**Sequence variants of an antibody Fv against a GCN5-related N-acetyltransferase**

The target was a GCN5-related N-acetyltransferase from Bacillus methanolicus, possibly a single domain of it.

Target sequence: MDLVPTLWKKDEFSISTEKSYLDMDVIFNFLNKESYWANGIPIEIVMESIKNTPLCFGIYKGDPTNGPAQLVGFGRVISDLSTFAYLADVFVLKPFRGLGLSKWLMSVYFSIGV

Starting antibody Fv, heavy chain (HC) and light chain (LC): VH: QVQLVQSGAEVKKPGSSVKVSCKASGGSISDFGISWVRQAPGQGLEWMGWIIPEYGAKNYAQKFQGRVIITADESSNTAYMELNSLKSEDTAVYYCAKLNGLDYIGNSIVIVFYLDIWGQGTMVTVSS VL: DIVLTQTPLSLPVSLGDQASISCRSSQSLLAAPGINALHWYLQKPGQSPKLLIYKASNRFSGVPDRFSGSGSGTDFTLKISRVEAEDLGVYFCSQGGPNYRITFGAGTKLELK

A model of the two together, with the target as the first chain:
Amino acid sequence: MDLVPTLWKKDEFSISTEKSYLDMDVIFNFLNKESYWANGIPIEIVMESIKNTPLCFGIYKGDPTNGPAQLVGFGRVISDLSTFAYLADVFVLKPFRGLGLSKWLMSVYFSIGV
Amino acid sequence: QVQLVQSGAEVKKPGSSVKVSCKASGGSISDFGISWVRQAPGQGLEWMGWIIPEYGAKNYAQKFQGRVIITADESSNTAYMELNSLKSEDTAVYYCAKLNGLDYIGNSIVIVFYLDIWGQGTMVTVSS
Amino acid sequence: DIVLTQTPLSLPVSLGDQASISCRSSQSLLAAPGINALHWYLQKPGQSPKLLIYKASNRFSGVPDRFSGSGSGTDFTLKISRVEAEDLGVYFCSQGGPNYRITFGAGTKLELK
């Protein structure tokens, strides 16, 4: 886990597994308001789910290591870290769809080898 | 509907390399993965690795790590498997097969990889 | 790597018999509720392997209904209700679960007594 790269870059976008970069308001608003599977979820539950998830991906416009970066997409790996893993809560915000960002997230997911 | 046609049999000397091709028809290699499996005479199936061009992803069996190179050329709709530093125990039939089993369940993606369409196989004989 | 153990390795039968082949995994192949990453292939003499059963129990297109798969987790079974001559060959179980790697069992040769 600690040897897995935490940052990937492609064009003006970045993917990171660093949870401290995540914009909880963006994630909460999408899951609570836009998602069909988590509509109405309380922010406390969103925060607790991310805290207890071993691996979360943020997709950013910009580089979150070098200052402000807009969270534009998300995914998290639900896992026992040994026998079971799948990618859940995958989304890309509407203004950023059609740019191949979900496909790129999948390529990063395969590269980690969970 | 998808069909996989492999290159012809090869006879190689120890220490050399072989590159087997796998041409797809009835579908674009950009839309699915290709796995390579070999079978020595009278033996079982041995997975070598796969490529999923759509995601730029590859995976190799540990036994072949460092000796096998799997590539795809989307313009020719062809996947390739190159095996280096050949030994007599590499004598086998080499199969390509279409990789399936990336299932979407709601907002989740589950991996249950299986091989639904197989090529005809390529006999590679390594002898001095 | 996940190890798959097939039994028996050789299964002599008469035509019309029921046949049963076991595959046991070194770890659970349950990828999601009700979804197991265990598959079955048949290789007839002189041919490429062909998919029979995927995700433990789903018959692939064109596979006769005398073939059935069952099991979950670590223990799986392929059954043939009435063996026909065209069913002779080697049966392989395979897994392709969340570690992205594929492994095969050693094979079970279904052959005439």

Every structure and every binding outcome described here was computed from predicted models, and nothing was measured in the laboratory. Residues are numbered sequentially along each chain.

The first variant combined HC Ala57→Leu, in CDR-H2, with LC Tyr100→Asn, in CDR-L3. The starting antibody served as the reference, and because its placement on the target was not modelled with confidence, no contacts could be assigned to either residue. The variant was predicted to bind worse, and the reference was kept. It too lacked a reliable pose, so the contacts offer no explanation.

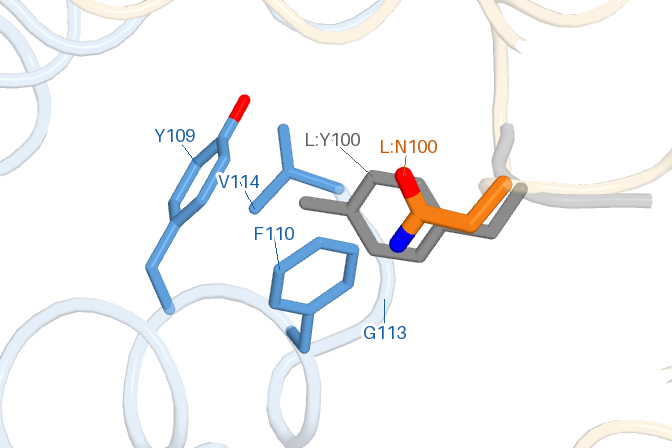
Close-up of LC Tyr100→Asn, with the old side chain in gray, the new one in orange and target residues Tyr109, Phe110, Gly113 and Val114 in blue. The close-ups each come from a single predicted structure, whose polar contacts are dashed; a bond that most other predictions lack is treated as absent in the text.

The next variant carried HC Tyr55→Trp, in CDR-H2, and LC Tyr100→Arg. One mutation enlarged an aromatic side chain, while the other replaced an aromatic ring with a positive charge. The old contacts were again undefined. Predicted binding was weaker, and the reference stayed unchanged. With no trustworthy pose, the loss could not be assigned to either mutation.

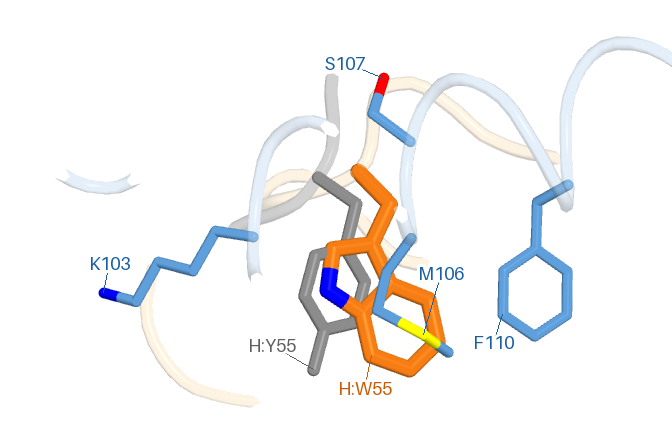
Close-up of HC Tyr55→Trp, with target residues Lys103, Met106, Ser107 and Phe110.

Three mutations were then made together: HC Tyr55→Ile, HC Leu102→Pro in CDR-H3, and LC Pro98→Arg in CDR-L3. The first removed an aromatic ring, the second introduced a rigid residue, and the third added a positive charge. None of the original residues had a defined contact. This variant ranked worse in the predictions and was not carried forward. Its binding mode remained uncertain, leaving the cause open.

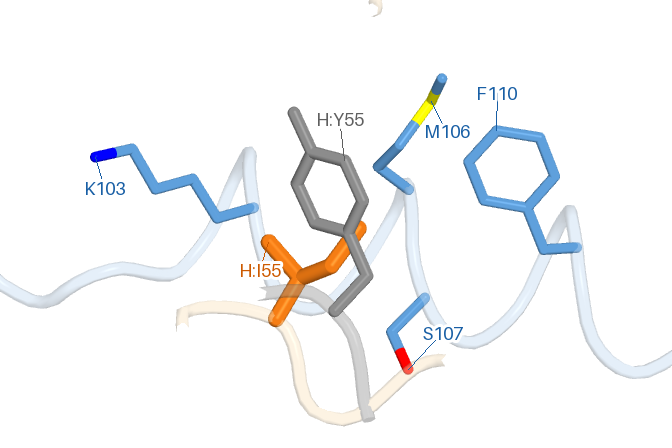
Close-up of HC Tyr55→Ile, with target residues Lys103, Met106, Ser107 and Phe110.

Another variant kept to the heavy chain, with Glu54→Asp and Ala57→Ser in CDR-H2 and Ile111→Asn in CDR-H3. Glu54→Asp preserved the negative charge on a shorter side chain, whereas the other two mutations added polarity. The reference still had no dependable contacts to compare. The variant was expected to be a weaker binder, so the reference was retained. No single mutation could be held responsible.

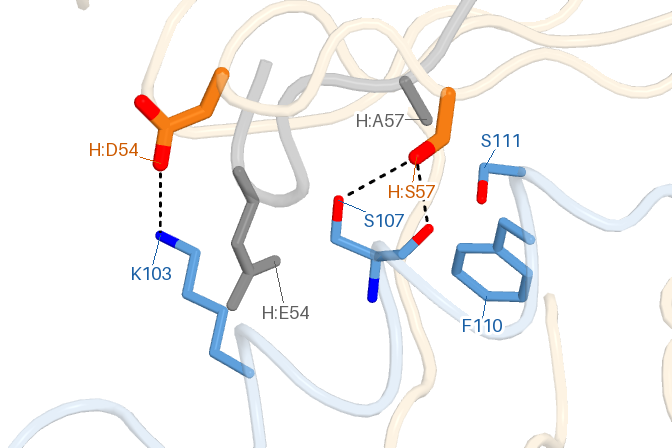
Close-up of HC Ala57→Ser and HC Glu54→Asp, with target residues Lys103, Ser107, Phe110 and Ser111.

HC Tyr55→His was next paired with LC Leu30→Val, in CDR-L1. Histidine kept an aromatic ring but a smaller, more polar one, and valine shortened a hydrophobic side chain. What the original residues touched was unknown. Predicted binding was again weaker than that of the reference, which was kept. The model settled on no clear pose that might have explained why.

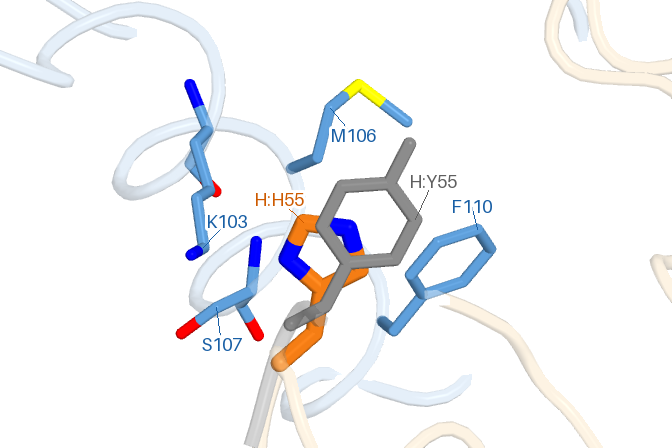
Close-up of HC Tyr55→His, with target residues Lys103, Met106, Ser107 and Phe110.

The following variant changed one aromatic residue for another at two positions: HC Phe113→Trp in CDR-H3 and LC Tyr100→Phe in CDR-L3. Neither original side chain had an established contact. Predicted binding was essentially unchanged, and the reference remained in place. Both mutations preserved aromatic character, which may be why little was altered, although no confident pose was available to test this.

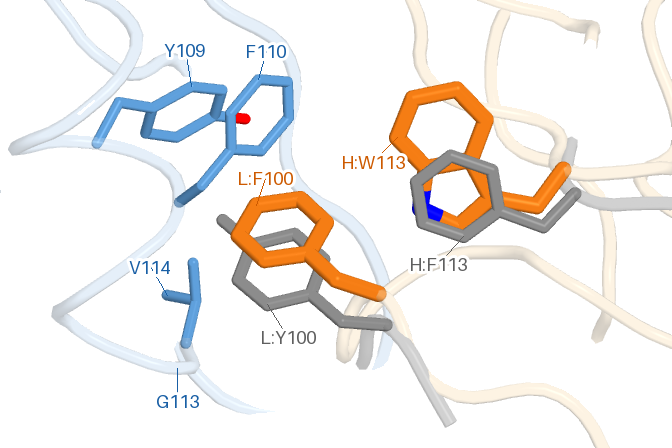
Close-up of LC Tyr100→Phe and HC Phe113→Trp, with target residues Tyr109, Phe110, Gly113 and Val114.

HC Ile52→Pro, in CDR-H2, was then combined with HC Leu102→Asn and HC Phe113→Tyr, both in CDR-H3. Two hydrophobic side chains were thereby replaced by a rigid residue and a polar one, and a hydroxyl group was added to the phenylalanine ring. Contacts in the reference were still unresolved. The variant was predicted to bind worse and was set aside, with no pose to show which mutation mattered.

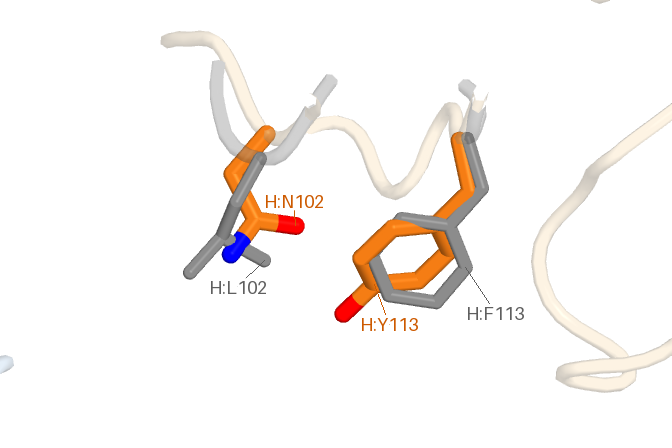
Close-up of HC Leu102→Asn and HC Phe113→Tyr, with the old binder laid onto the new pose and no target residue close enough to be drawn.

A light-chain variant joined Ala32→Tyr, in CDR-L1, to Pro98→Lys, in CDR-L3. Both original residues were of modest size and lacked a defined contact. This variant was expected to be a far stronger binder, and it became the new reference. Now LC Tyr32 lay against target Tyr86, and the LC Lys98 side chain hydrogen-bonded to the backbone of target Ser82. An added aromatic surface and an added polar contact probably both helped, but their shares could not be separated.

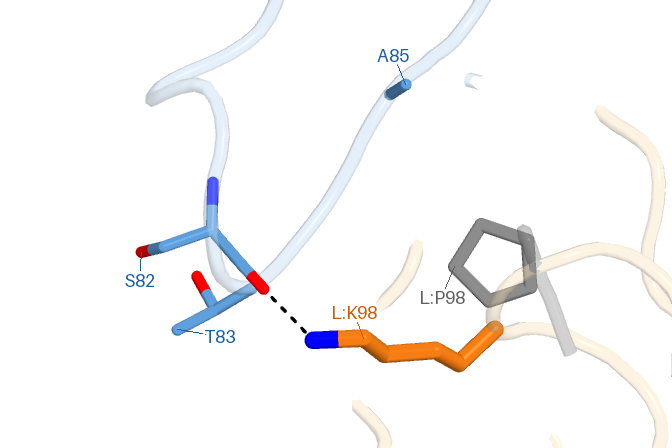
Close-up of LC Pro98→Lys, with target residues Ser82, Thr83 and Ala85.

With contacts now defined, two CDR-H3 mutations were introduced: HC Asn107→Met and HC Ser108→Val. Asn107 had packed against target Trp37 and made both a backbone-to-backbone and a side-chain hydrogen bond with Asp89, while Ser108 had rested on Tyr86. The variant ranked worse in the predictions, and the reference was kept. Met107 retained the Trp37 and backbone contacts but lost the side-chain bond, and Val108 still met Tyr86. The likely cost was the lost polar contact with Asp89, though contacts elsewhere also shifted.

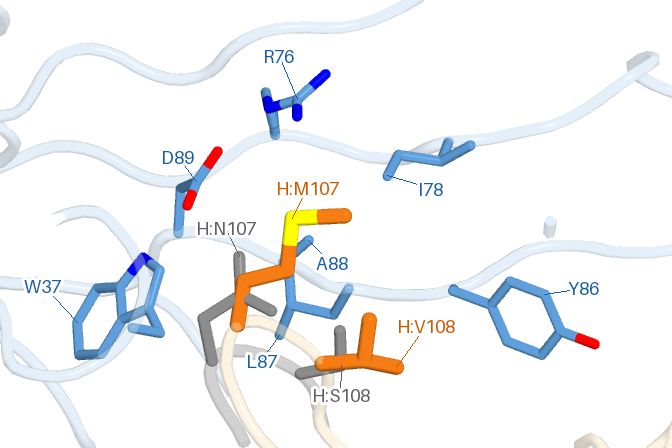
Close-up of HC Asn107→Met and HC Ser108→Val, with target residues Trp37, Arg76, Ile78, Tyr86, Leu87, Ala88 and Asp89.

HC Ile111→Thr, in CDR-H3, was tested alongside LC Asn99→Phe, in CDR-L3. Ile111 had packed on target Phe110, whereas Asn99 had only grazed Gly113 and Val114. Predicted binding was weaker, and neither mutation was carried forward. Thr111 held no lasting contact, while Phe99 reached Ser82 and Val114. Losing hydrophobic contact with Phe110 may have outweighed what the new ring gained.

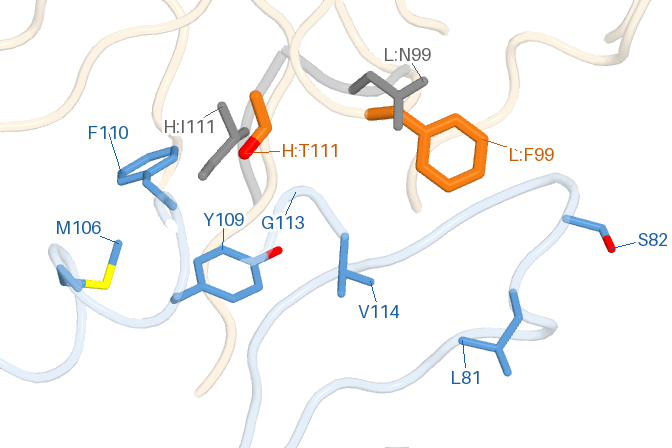
Close-up of LC Asn99→Phe and HC Ile111→Thr, with target residues Leu81, Ser82, Met106, Tyr109, Phe110, Gly113 and Val114.

Two neighbours in CDR-L3 were then changed, LC Asn99→His and LC Tyr100→Gly. Asn99 had made the same slight contact as before, while Tyr100 had hydrogen-bonded to target Tyr109 and packed on Tyr109 and Phe110. The variant was predicted to bind better and replaced the reference. The His99 side chain hydrogen-bonded to the backbone of Gly113 and packed on Gly113 and Val114, whereas Gly100 touched nothing steadily. The contacts gained by histidine may have compensated for those lost with tyrosine.

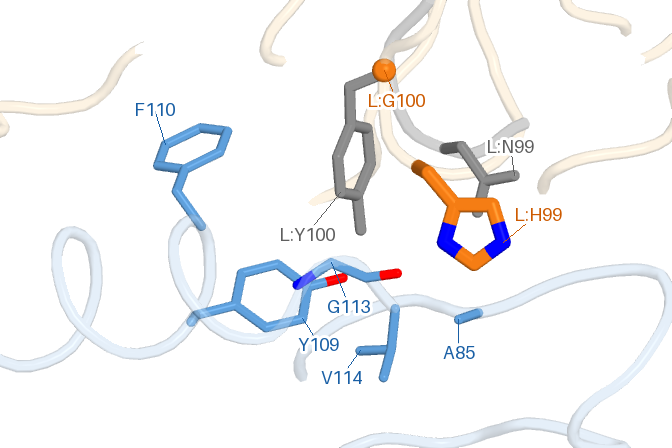
Close-up of LC Asn99→His and LC Tyr100→Gly, with target residues Ala85, Tyr109, Phe110, Gly113 and Val114.

HC Ser108→Gly and LC His99→Met came next. Ser108 had packed on target Tyr86, and His99 had made the Gly113 and Val114 contacts just described. This variant was expected to be a far weaker binder, and the reference was retained. No confident pose survived. The mutations removed a small polar side chain and a polar ring, but the contacts could not show which loss was decisive.

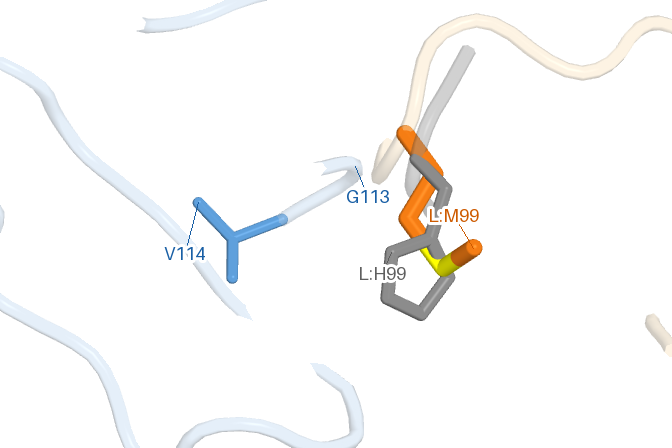
Close-up of LC His99→Met, with target residues Gly113 and Val114.

LC Leu30→Gln, in CDR-L1, was paired with LC Lys98→Val, in CDR-L3. Leu30 had lightly touched target Thr83 and Phe84, and the Lys98 side chain had hydrogen-bonded to the backbone of Ser82. Predicted binding was stronger, and both mutations entered the reference. Val98 packed on Phe84, while Gln30 met it only slightly. Hydrophobic contact at position 98 may have helped, even though a salt bridge between HC Glu54 and target Lys103 was lost.

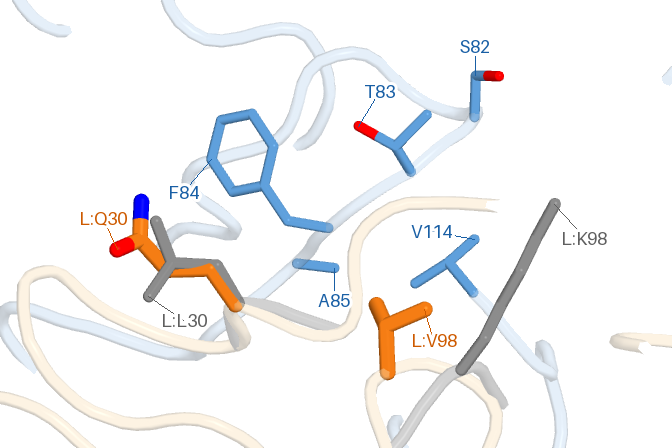
Close-up of LC Lys98→Val and LC Leu30→Gln, with target residues Ser82, Thr83, Phe84, Ala85 and Val114.

Three mutations followed: HC Ile52→Leu, HC Leu102→Lys and LC Ser28→Gly, the last in CDR-L1. Ile52 and Leu102 had both packed on target Phe110, and Ser28 had brushed Thr83. The variant was predicted to bind better and became the reference. Leu52 kept the Phe110 contact and Gly28 the slight one with Thr83, but Lys102 only skimmed Met106, and HC Trp50 no longer packed on Phe110. The listed contacts do not explain the improvement.

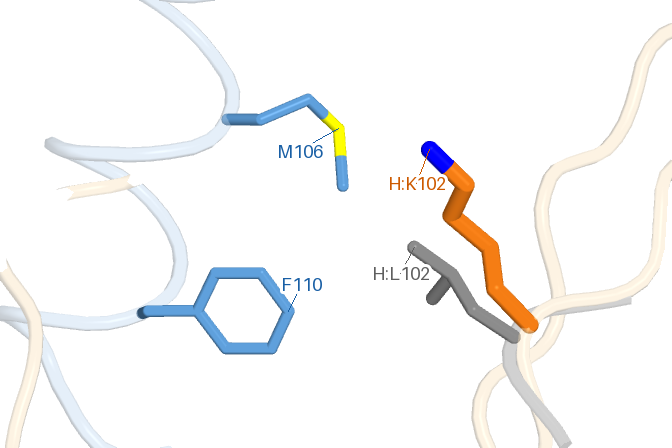
Close-up of HC Leu102→Lys, with target residues Met106 and Phe110.

In CDR-H3, HC Gly106→Glu was combined with HC Ser108→Pro. The backbone of Gly106 had hydrogen-bonded to target Tyr36, and Ser108 had packed on Tyr86. The variant ranked far worse in the predictions, leaving the reference unchanged. Glu106 bonded to and packed on Tyr36, and Pro108 touched Tyr86 and Ala88, yet neighbouring HC Asn107 lost its backbone pairing and side-chain bond with Asp89. Disturbance of that polar network was a plausible cause, from either mutation or both.

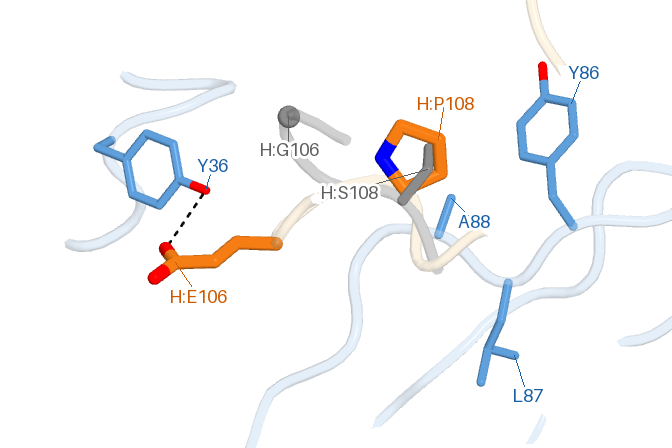
Close-up of HC Ser108→Pro and HC Gly106→Glu, with target residues Tyr36, Tyr86, Leu87 and Ala88.

HC Leu52→Asn and HC Ile111→Val were also made together. Both original side chains had packed on target Phe110. The variant was expected to be a weaker binder, and the reference was kept. Asn52 lost steady contact, whereas Val111 still packed on Phe110. A polar side chain probably suited this aromatic neighbour less well, although the shorter Val111 may have contributed.

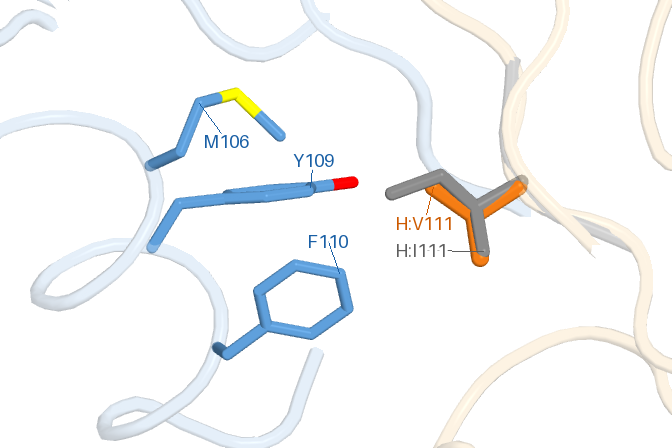
Close-up of HC Ile111→Val, with target residues Met106, Tyr109 and Phe110.

The best design overall was therefore the reference containing HC Leu52 and Lys102 and LC Gly28, Gln30, Tyr32, Val98, His99 and Gly100. It was predicted to bind far better than the starting antibody, in a confident pose.

Final antibody Fv, heavy and light chains: VH: QVQLVQSGAEVKKPGSSVKVSCKASGGSISDFGISWVRQAPGQGLEWMGWILPEYGAKNYAQKFQGRVIITADESSNTAYMELNSLKSEDTAVYYCAKLNGKDYIGNSIVIVFYLDIWGQGTMVTVSS VL: DIVLTQTPLSLPVSLGDQASISCRSSQGLQAYPGINALHWYLQKPGQSPKLLIYKASNRFSGVPDRFSGSGSGTDFTLKISRVEAEDLGVYFCSQGGVHGRITFGAGTKLELK

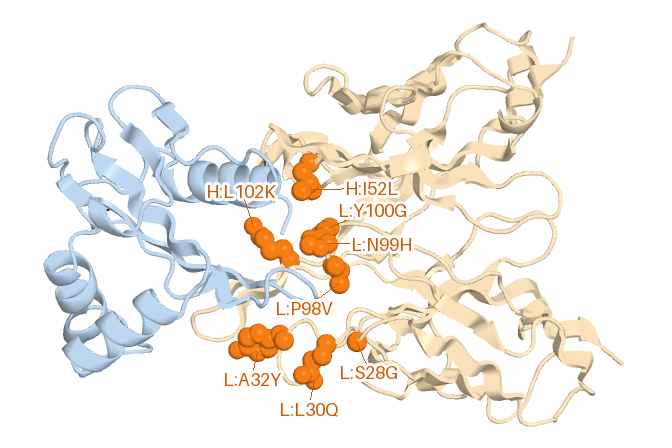
The whole final complex, with the target in pale blue, the binder in pale orange and the side chains that differ from the start as orange spheres.

For this target, the predictions favored a hydrophobic CDR-H2 and CDR-H3 surface around target Phe110. Leucine at HC52 and isoleucine at HC111 supplied it, and polar replacements at either position appeared only in weaker-ranked variants. HC Tyr55, which met Lys103, Met106, Ser107 and Phe110, was best left alone, since tryptophan, isoleucine and histidine all accompanied worse predictions. In CDR-H3, Asn107 was favored for its polar contacts with Asp89, and Gly106 and Ser108 were safest unchanged. On the light chain, the predictions favored tyrosine at 32 beside Tyr86, a small hydrophobic residue at 98, and histidine at 99 for Gly113; phenylalanine and methionine at 99 fared worse. Position 100 did not need a large side chain once His99 was present. Because every variant carried more than one mutation, these remain preferences of the predictions, not proven effects of single residues.